The target is a DUF1667 domain-containing protein from Spirochaetota.

Target sequence: MSEMICITCPLGCHLSIQRISETEISVTGNRCSRGETYAKEELLFPKRVVTTTCRAVGLPAGAQAASLYAPRRVPVRTADAFPKEKIPELLKLAANLEVTLPVRRGEVLVRDALGTGIDLVATRTISCGEPS

Starting nanobody, numbered sequentially along its chain: EVQLVESGGGLVQPGGSLRLSCAASDYTSSYYYMGWYRQAPGKGREFVAAIYVGDVTTYADSVKGRFTISRDNSKNTVYLQMNSLRAEDTAVYYCAADRNYNRYDRYWGQGTQVTVSS

Folding the sequences together gives this model.
């Protein structure tokens, strides 16, 4: 049995939660149906915005070799809260992704990541050839 | 121009199996994403399965455990092994692919019909 407070209205109902299975919970203490819906969404479908980095690539072989010594990382995030259960796979994808420079802040790097409808986007503009 | 050529669709009884294939015509390009979507009559196109760089795979909940996606990088071909087929799997199945350097340009195949009926 766990407890949470419903935040869908000013009443702030104290909800009592009993997990019946991985997909089913029992909610009491709500004064309207919104409390039950809120609890089920928070507990059965947890989501988090994810931030990480991806490998940057972008120079032709031999070009500007004196100014670029090693690959750089592109900071990325999910465009919206991402299903917690799929985060390990998202991190593995990001670790294997090569992002071709240049990249602009907000640019979609992975569309509909892992079938979630949520994109993975760059969080910084990075021009090809810039020193790190 | 890239063309995606799907094959392997057909009519099958419930509980049966089919293997879909999708080959990209441009074998000189890398694709960071190859995947399958499906569209049943009167419904929107829904995600089925995908394989990304690093062999990261993902599946829609409705097909997890029954469908397996795999990839042959030497042929730029993706496969969808569909087992334990059900009537609700009946749809046109579309292949999709994204190239690394053209992040907004998803390529689609023409679709292959899968029909599951007794």
């Amino acid at each position: 049995m766990s407890e949470m407070i419903c935040i869908t209205c000013p009443l702030g109902c104290h909800l009592s939660i009993q997990r019946i299975s991985e997909t089913e919970i029992s909610v009491t203490g709500n004064r309207c149906s919104r409390g039950e819906t809120y609890a089920k969404e928070e507990l059965l479908f947890p989501k988090r915005v994810v931030t990480t980095t991806c490998r940057a690539v972008g120079l032709p072989a031999g070009a500007q070799a004196a100014s670029l010594y090693a690959p750089r990382r592109v900071p990325v995030r999910t465009a919206d809260a991402f299903p917690k259960e799929k985060i390990p796979e998202l991190l593995k994808l990001a670790a294997n992704l090569e992002v071709t420079l240049p990249v602009r802040r907000g640019e979609v790097l992975v569309r509909d990541a892992l079938g979630t409808g949520i994109d993975l986007v760059a969080t910084r503009t990075i021009s090809c050839g810039e020193p790190s | 121009e890239v063309q995606l050529v799907e094959s392997g669709g057909g009519l099958v009884q419930p509980g049966g199996s089919l293997r879909l294939s999708c080959a990209a015509s441009d074998y000189t390009s890398s694709y960071y994403y190859m995947g399958w979507y499906r569209q049943a009559p009167g419904k929107g196109r829904e995600f089925v399965a995908a394989i990304y760089v690093g062999d990261v795979t993902t599946y829609a909940d409705s097909v997890k455990g029954r469908f397996t996606i795999s990839r042959d990088n030497s042929k730029n071909t993706v496969y969808l092994q569909m087992n334990s087929l059900r009537a609700e799997d009946t749809a046109v199945y579309y292949c999709a692919a994204d190239r690394n350097y053209n992040r907004y340009d998803r390529y689609w195949g023409q679709g292959t019909q899968v029909t599951v009926s007794s």

All structures and binding effects described here are computed predictions, not measurements.

Q: The binder's Tyr52, in CDR2, rests against target Leu93 and Leu114 and hydrogen-bonds to the Leu114 backbone. Is the Y52G variant predicted to bind less well than its parent, the starting design?

A: Yes, far less well. No reliable binding arrangement emerges, probably because glycine leaves nothing to cover the two leucines.

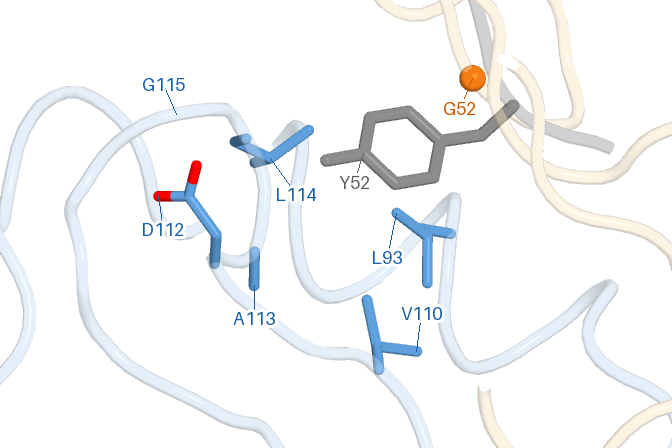
Y52G beside target Leu93 and Leu114, with the old side chain in gray, the new residue in orange and target residues in blue. Each close-up shows one of several predicted models, with close polar atoms joined by dashes; the discussion ignores those that don't recur across predictions.

Q: The binder's Thr58, also in CDR2, touches target Leu114 and hydrogen-bonds to its backbone. Does T58L reduce the predicted affinity?

A: No, it raises it greatly, and this variant becomes the parent. Leu58 gives up the hydrogen bond but stays against Leu114, where a nonpolar side chain of this shape may fit better. The binder also shifts, bringing its CDR3 residue Tyr101 onto target Leu97, Val99 and Leu109. Its Tyr32 leaves target Val110, and its Tyr52 and Arg103 lose hydrogen bonds to the target backbone.

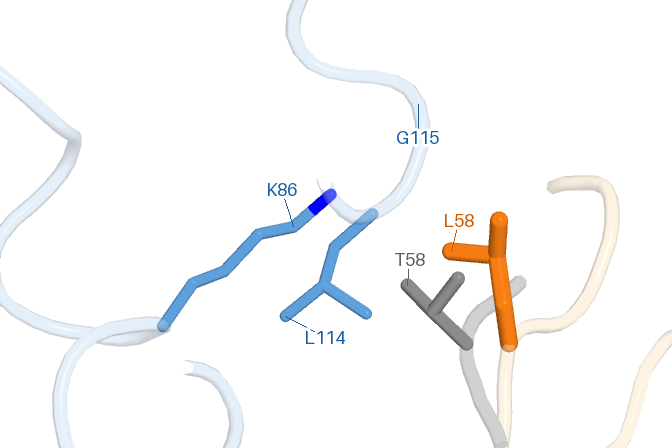
T58L near target Lys86, Leu114 and Gly115.

Q: The binder's Val56, in CDR2, lies against target Glu89, Lys92, Leu93 and Leu114. If we swap in V56I, is the binder expected to hold on any differently?

A: Not really; it is about the same, and the parent stays. Ile56 keeps those neighbors except Leu114. A shift gives the binder's Tyr32 and Tyr52 added contacts while Tyr101 loses its nonpolar ones, changes that may cancel out.

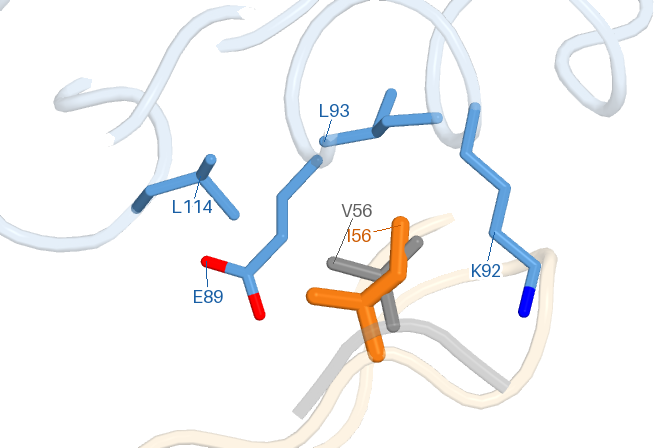
V56I among target Glu89, Lys92, Leu93 and Leu114.

Q: The binder's Leu58 meets target Leu114, while its Arg103, in CDR3, only grazes target Arg111. Is the modelled interaction likely to be reinforced by L58Y with R103L?

A: No, it is likely to be badly undermined. The variant has no dependable placement on the target. Tyrosine may be too bulky beside Leu114, or the arginine's charge may matter, but the mutations cannot be separated here.

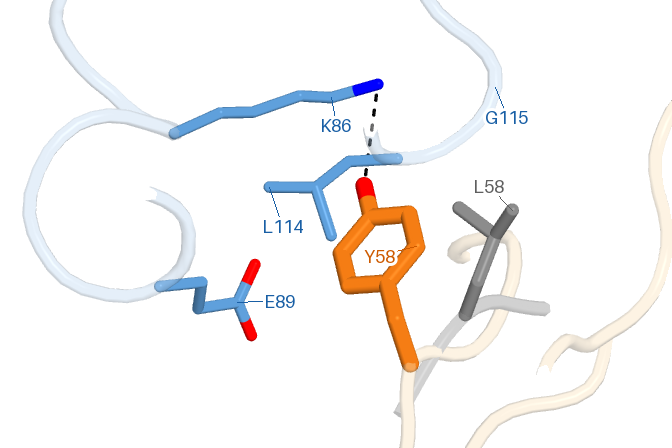
L58Y near target Lys86, Glu89 and Leu114.

Q: The binder's Gly54, in CDR2, hydrogen-bonds through its backbone to target Lys92. Can the G54D variant be expected to out-bind the parent?

A: No, it falls far short, with no convincing complex. Although an acid near a lysine looks attractive, the loop may need a backbone shape that glycine adopts most easily.

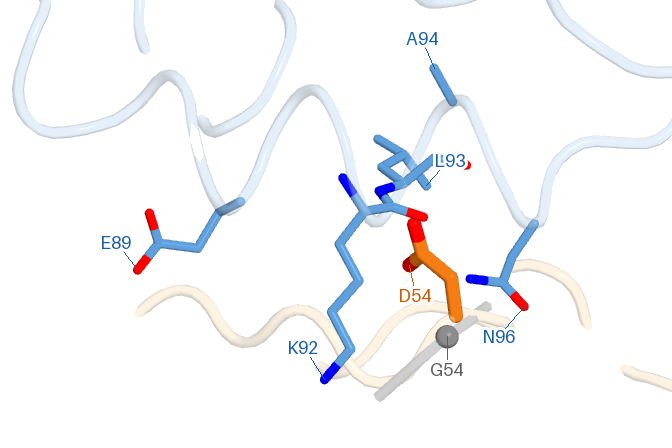
G54D laid onto the parent's pose, near target Glu89, Lys92 and Asn96.

Q: In CDR2, the binder's Val53 touches target Asn96 and its Leu58 touches target Leu114. Is the variant with V53W and L58F predicted to bind less well than the parent?

A: Yes, less well. The binder docks differently, with Trp53 on target Thr100 and Phe58 on target Leu93, Val110 and Leu114. One or both rings may be too large for the parent's arrangement.

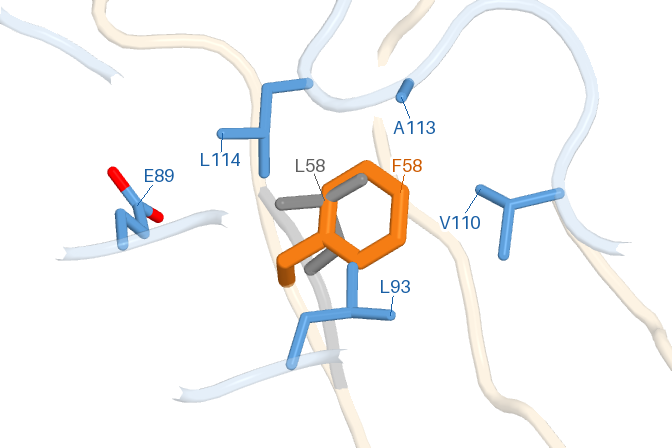
L58F near target Leu93, Val110 and Leu114, with the parent laid onto the new pose.

Q: The binder's Val56 contacts target Glu89, Lys92, Leu93 and Leu114. Its Tyr101 covers target Leu97, Val99 and Leu109 and hydrogen-bonds to the Thr100 backbone. Do V56Q and Y101V together reduce the predicted affinity?

A: Yes, they reduce it sharply, and the binder's position becomes uncertain. A polar glutamine and a smaller valine could each weaken nonpolar contact, so neither can be singled out.

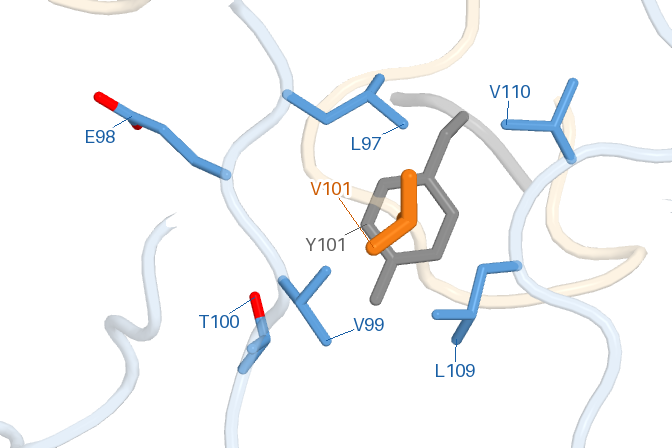
Y101V beside target Leu97, Val99, Thr100 and Leu109.

Q: The binder's Leu58 sits on target Leu114, whereas its Asp105, in CDR3, has no lasting target contact. If we swap in L58T and D105K, is the binder expected to hold on any differently?

A: Yes, its grip weakens. Thr58 still touches Leu114, and Lys105 finds no regular partner. The binder shifts, its Tyr101 losing nonpolar contacts while Tyr32, Tyr52 and Val53 gain contacts. Undoing T58L is the likely cost, though the charge reversal may have its own effect.

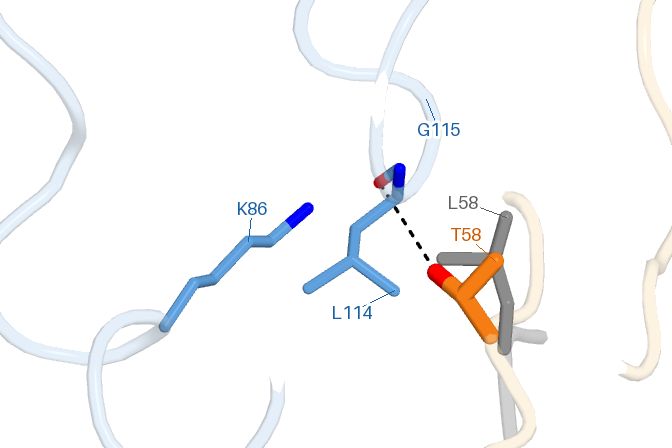
L58T beside target Lys86, Leu114 and Gly115.

Q: The binder's Tyr52 covers target Leu93 and Leu114, and its Leu58 shares Leu114. Is the modelled interaction likely to be reinforced by Y52R with L58Y?

A: No, it is likely to be severely undermined, with no trustworthy arrangement left. Charged arginine probably suits the leucines poorly, but L58Y also appears in an earlier large loss and may contribute.

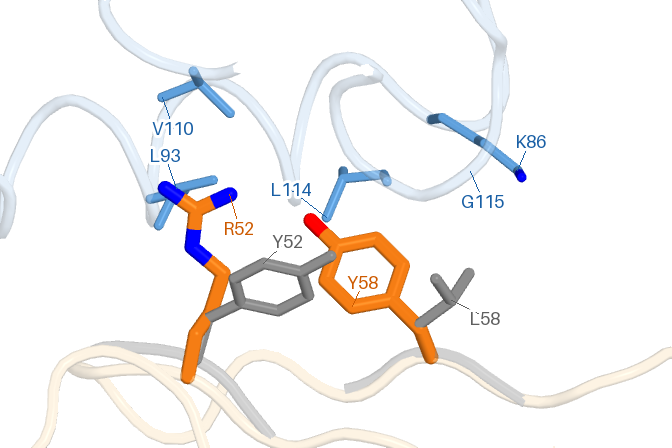
Y52R and L58Y laid onto the parent's pose, near target Leu93, Val110 and Leu114.

Q: The binder's Tyr32, in CDR1, leans on target Leu97, and its Val53 on target Asn96. Can the variant with Y32I and V53I be expected to out-bind the parent?

A: No, it falls far short. Ile32 still reaches Leu97, but Ile53 only brushes target Leu93 and Asn96. The binder shifts, losing its Gly54 hydrogen bond and some Tyr101 contacts. Shape seems to matter here as well as nonpolar character.

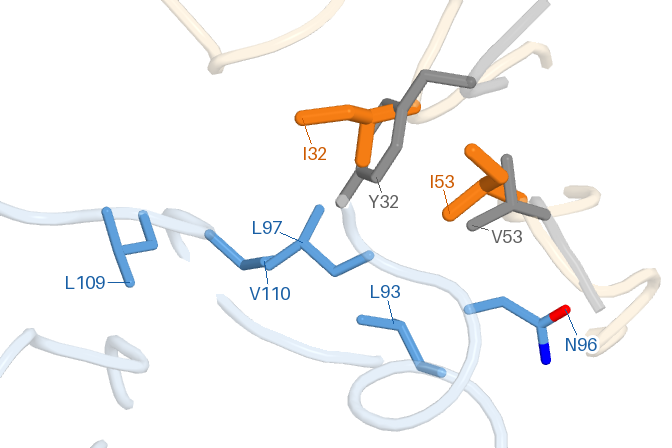
Y32I and V53I near target Leu93, Asn96 and Leu97.

Q: The binder's Tyr52 and Leu58 both meet target Leu114, and Tyr52 also reaches target Leu93. Is the variant with Y52W and L58I predicted to bind less well than the parent?

A: Yes, far less well. Both new residues keep the same partners, and the binder shifts, trading Tyr101 contacts for others at Tyr32 and Val53. These contacts do not explain so large a drop.

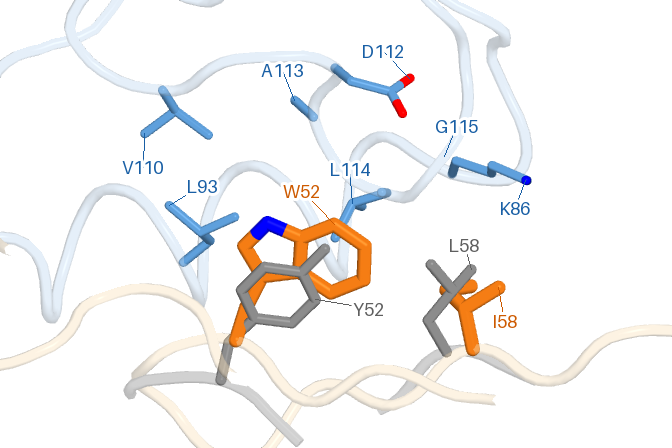
Y52W and L58I around target Leu93, Val110 and Leu114.

Q: The binder's Tyr32 touches target Leu97, and its Gly54 backbone hydrogen-bonds to target Lys92. Do Y32L and G54E reduce the predicted affinity?

A: Yes, they reduce it greatly, and no clear binding mode remains. Either could be responsible, although G54D suggests that losing the glycine may be enough.

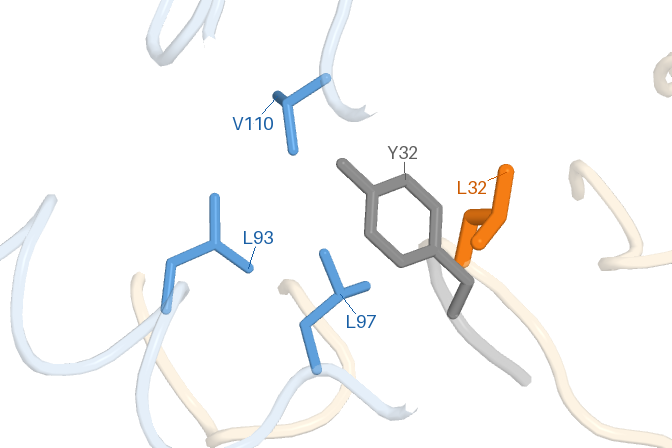
Y32L laid onto the parent's pose, beside target Leu93, Leu97 and Val110.

Q: The binder's Val53 meets target Asn96, and its Val56 meets target Glu89, Lys92, Leu93 and Leu114. If we swap in V53I and V56I, is the binder expected to hold on any differently?

A: Yes, it holds on less well. Ile53 keeps Asn96 and Ile56 loses only Leu114, so the contacts reveal little. Since V56I alone is about neutral, the extra bulk at position 53 is the likely cost, alone or in combination.

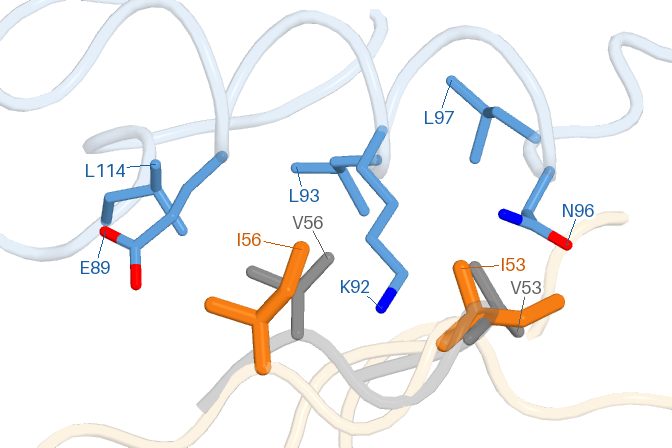
V53I and V56I along target Glu89, Lys92, Leu93 and Asn96.

Q: The binder's Tyr32 lies against target Leu97. Is the modelled interaction likely to be reinforced by Y32S?

A: No, it is likely to be greatly undermined. Ser32 scarcely reaches target Leu97 and Leu109. As the binder shifts, its Gly54 loses target Lys92 and its Tyr101 loses target Val99. Serine is probably too small and polar to replace a ring on this surface.

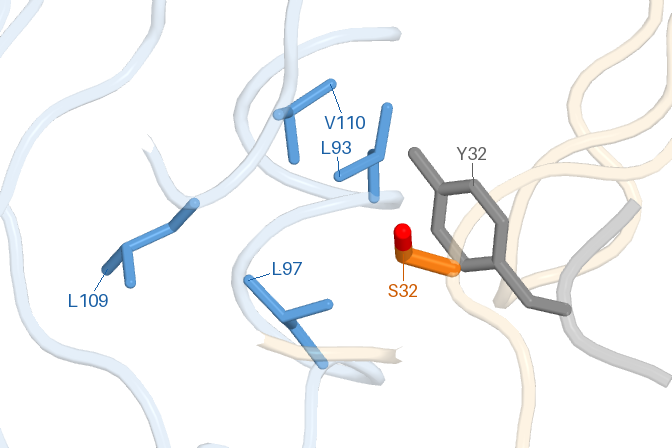
Y32S near target Leu97, Leu109 and Val110.

Q: The binder's Gly54 offers its backbone to target Lys92 for a hydrogen bond. Can the G54Q variant be expected to out-bind the parent?

A: No, it falls far short and cannot be placed reliably. Neutral glutamine fares like the acids, which points to backbone shape or lack of room more than to charge.

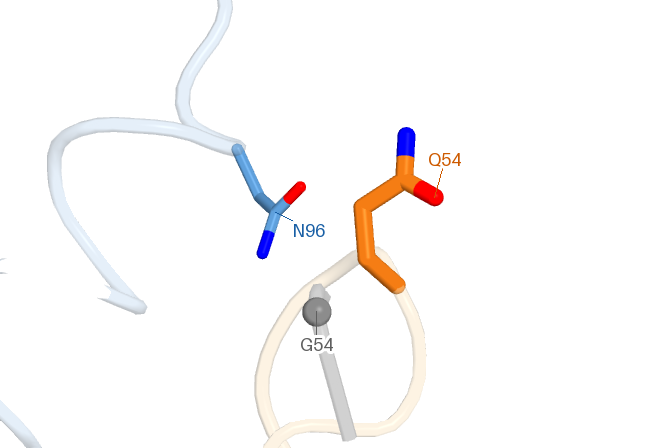
G54Q beside target Asn96.

Q: The binder's Tyr33, in CDR1, and Tyr104, in CDR3, make no consistent target contact. Is the variant with Y33V and Y104L predicted to bind less well than the parent?

A: No, it is predicted to bind better, and becomes the parent, with T58L retained. Val33 has no regular partner, and Leu104 just grazes target Arg111. The binder shifts so that its Tyr32 reaches target Val110, while its Tyr32 and Tyr52 hydrogen-bond to the backbones of target Arg111 and Leu114, respectively. The Gly54 hydrogen bond and some Tyr101 contacts disappear. The benefit is probably indirect, and neither mutation can take sole credit.

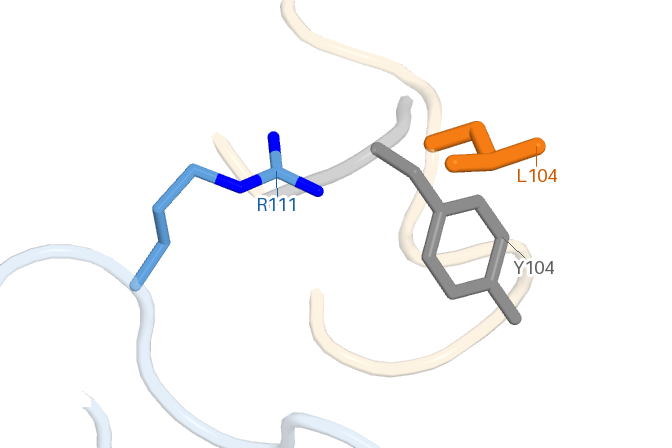
Y104L beside target Arg111, with the earlier binder laid onto the new pose.

Q: In this parent, the binder's Leu58 still rests on target Leu114. Does L58T reduce the predicted affinity?

A: Yes, it reduces it greatly. Thr58 touches Leu114 and regains the hydrogen bond to its backbone, but the binder's Val53 leaves target Leu93 and Leu97, and its Arg106 nears the like-charged target Arg111. Again, leucine's nonpolar fit appears worth more than that hydrogen bond.

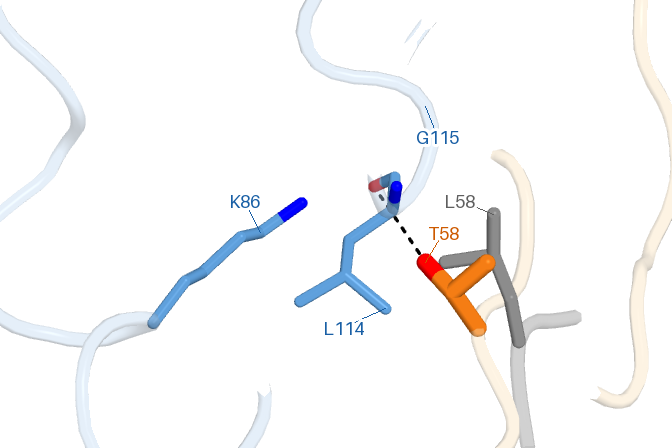
L58T next to target Lys86, Leu114 and Gly115.

Q: The binder's Tyr101 now lies against target Thr100. If we swap in Y101S, is the binder expected to hold on any differently?

A: Not really; it is about the same, and the parent stays. Ser101 only skims Thr100, suggesting that the ring contributes little in this arrangement.

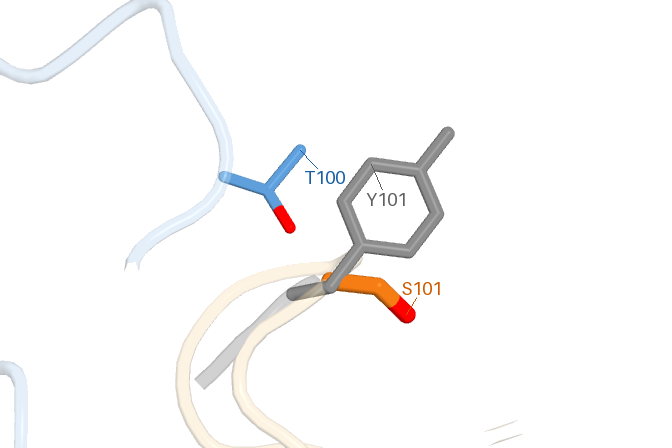
Y101S beside target Thr100.

The best design carries Y33V, T58L and Y104L. It is predicted to bind far better than the starting nanobody, with moderate confidence in its modelled interface.

Final sequence: EVQLVESGGGLVQPGGSLRLSCAASDYTSSYYVMGWYRQAPGKGREFVAAIYVGDVTLYADSVKGRFTISRDNSKNTVYLQMNSLRAEDTAVYYCAADRNYNRLDRYWGQGTQVTVSS

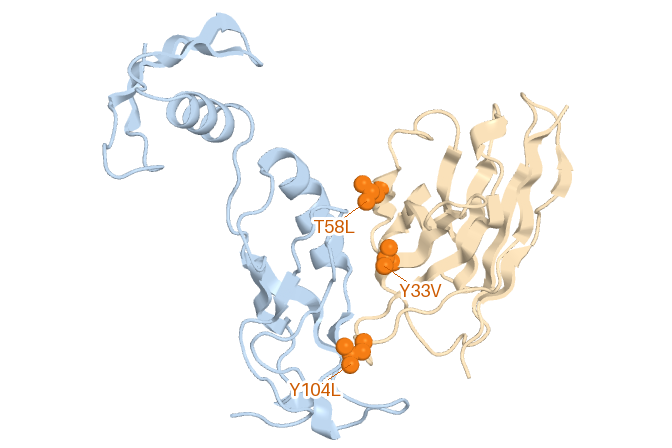
The final complex, with the target in pale blue, the binder in pale orange and the side chains from Y33V, T58L and Y104L as orange spheres.

The predictions favor a binder that covers the target's nonpolar Leu93, Leu97, Val110 and Leu114 with closely fitting side chains. On the binder, that means leucine at 58 and tyrosines at 32 and 52, which combine nonpolar contact with hydrogen bonds to the target backbone. They also favor glycine at 54, compact valine at 53, and valine or isoleucine at 56. The binder's Arg103 forms a salt bridge with target Glu107, though its contribution is never isolated. Val33 and Leu104 help when introduced together, and position 101 then tolerates serine.

The changes to avoid are any of the tested side chains at 54, threonine at 58, and shrinking either of the two key tyrosines to a tiny residue. Aromatic rings at 53 or 58 also look unfavorable, though that evidence comes only from paired mutations.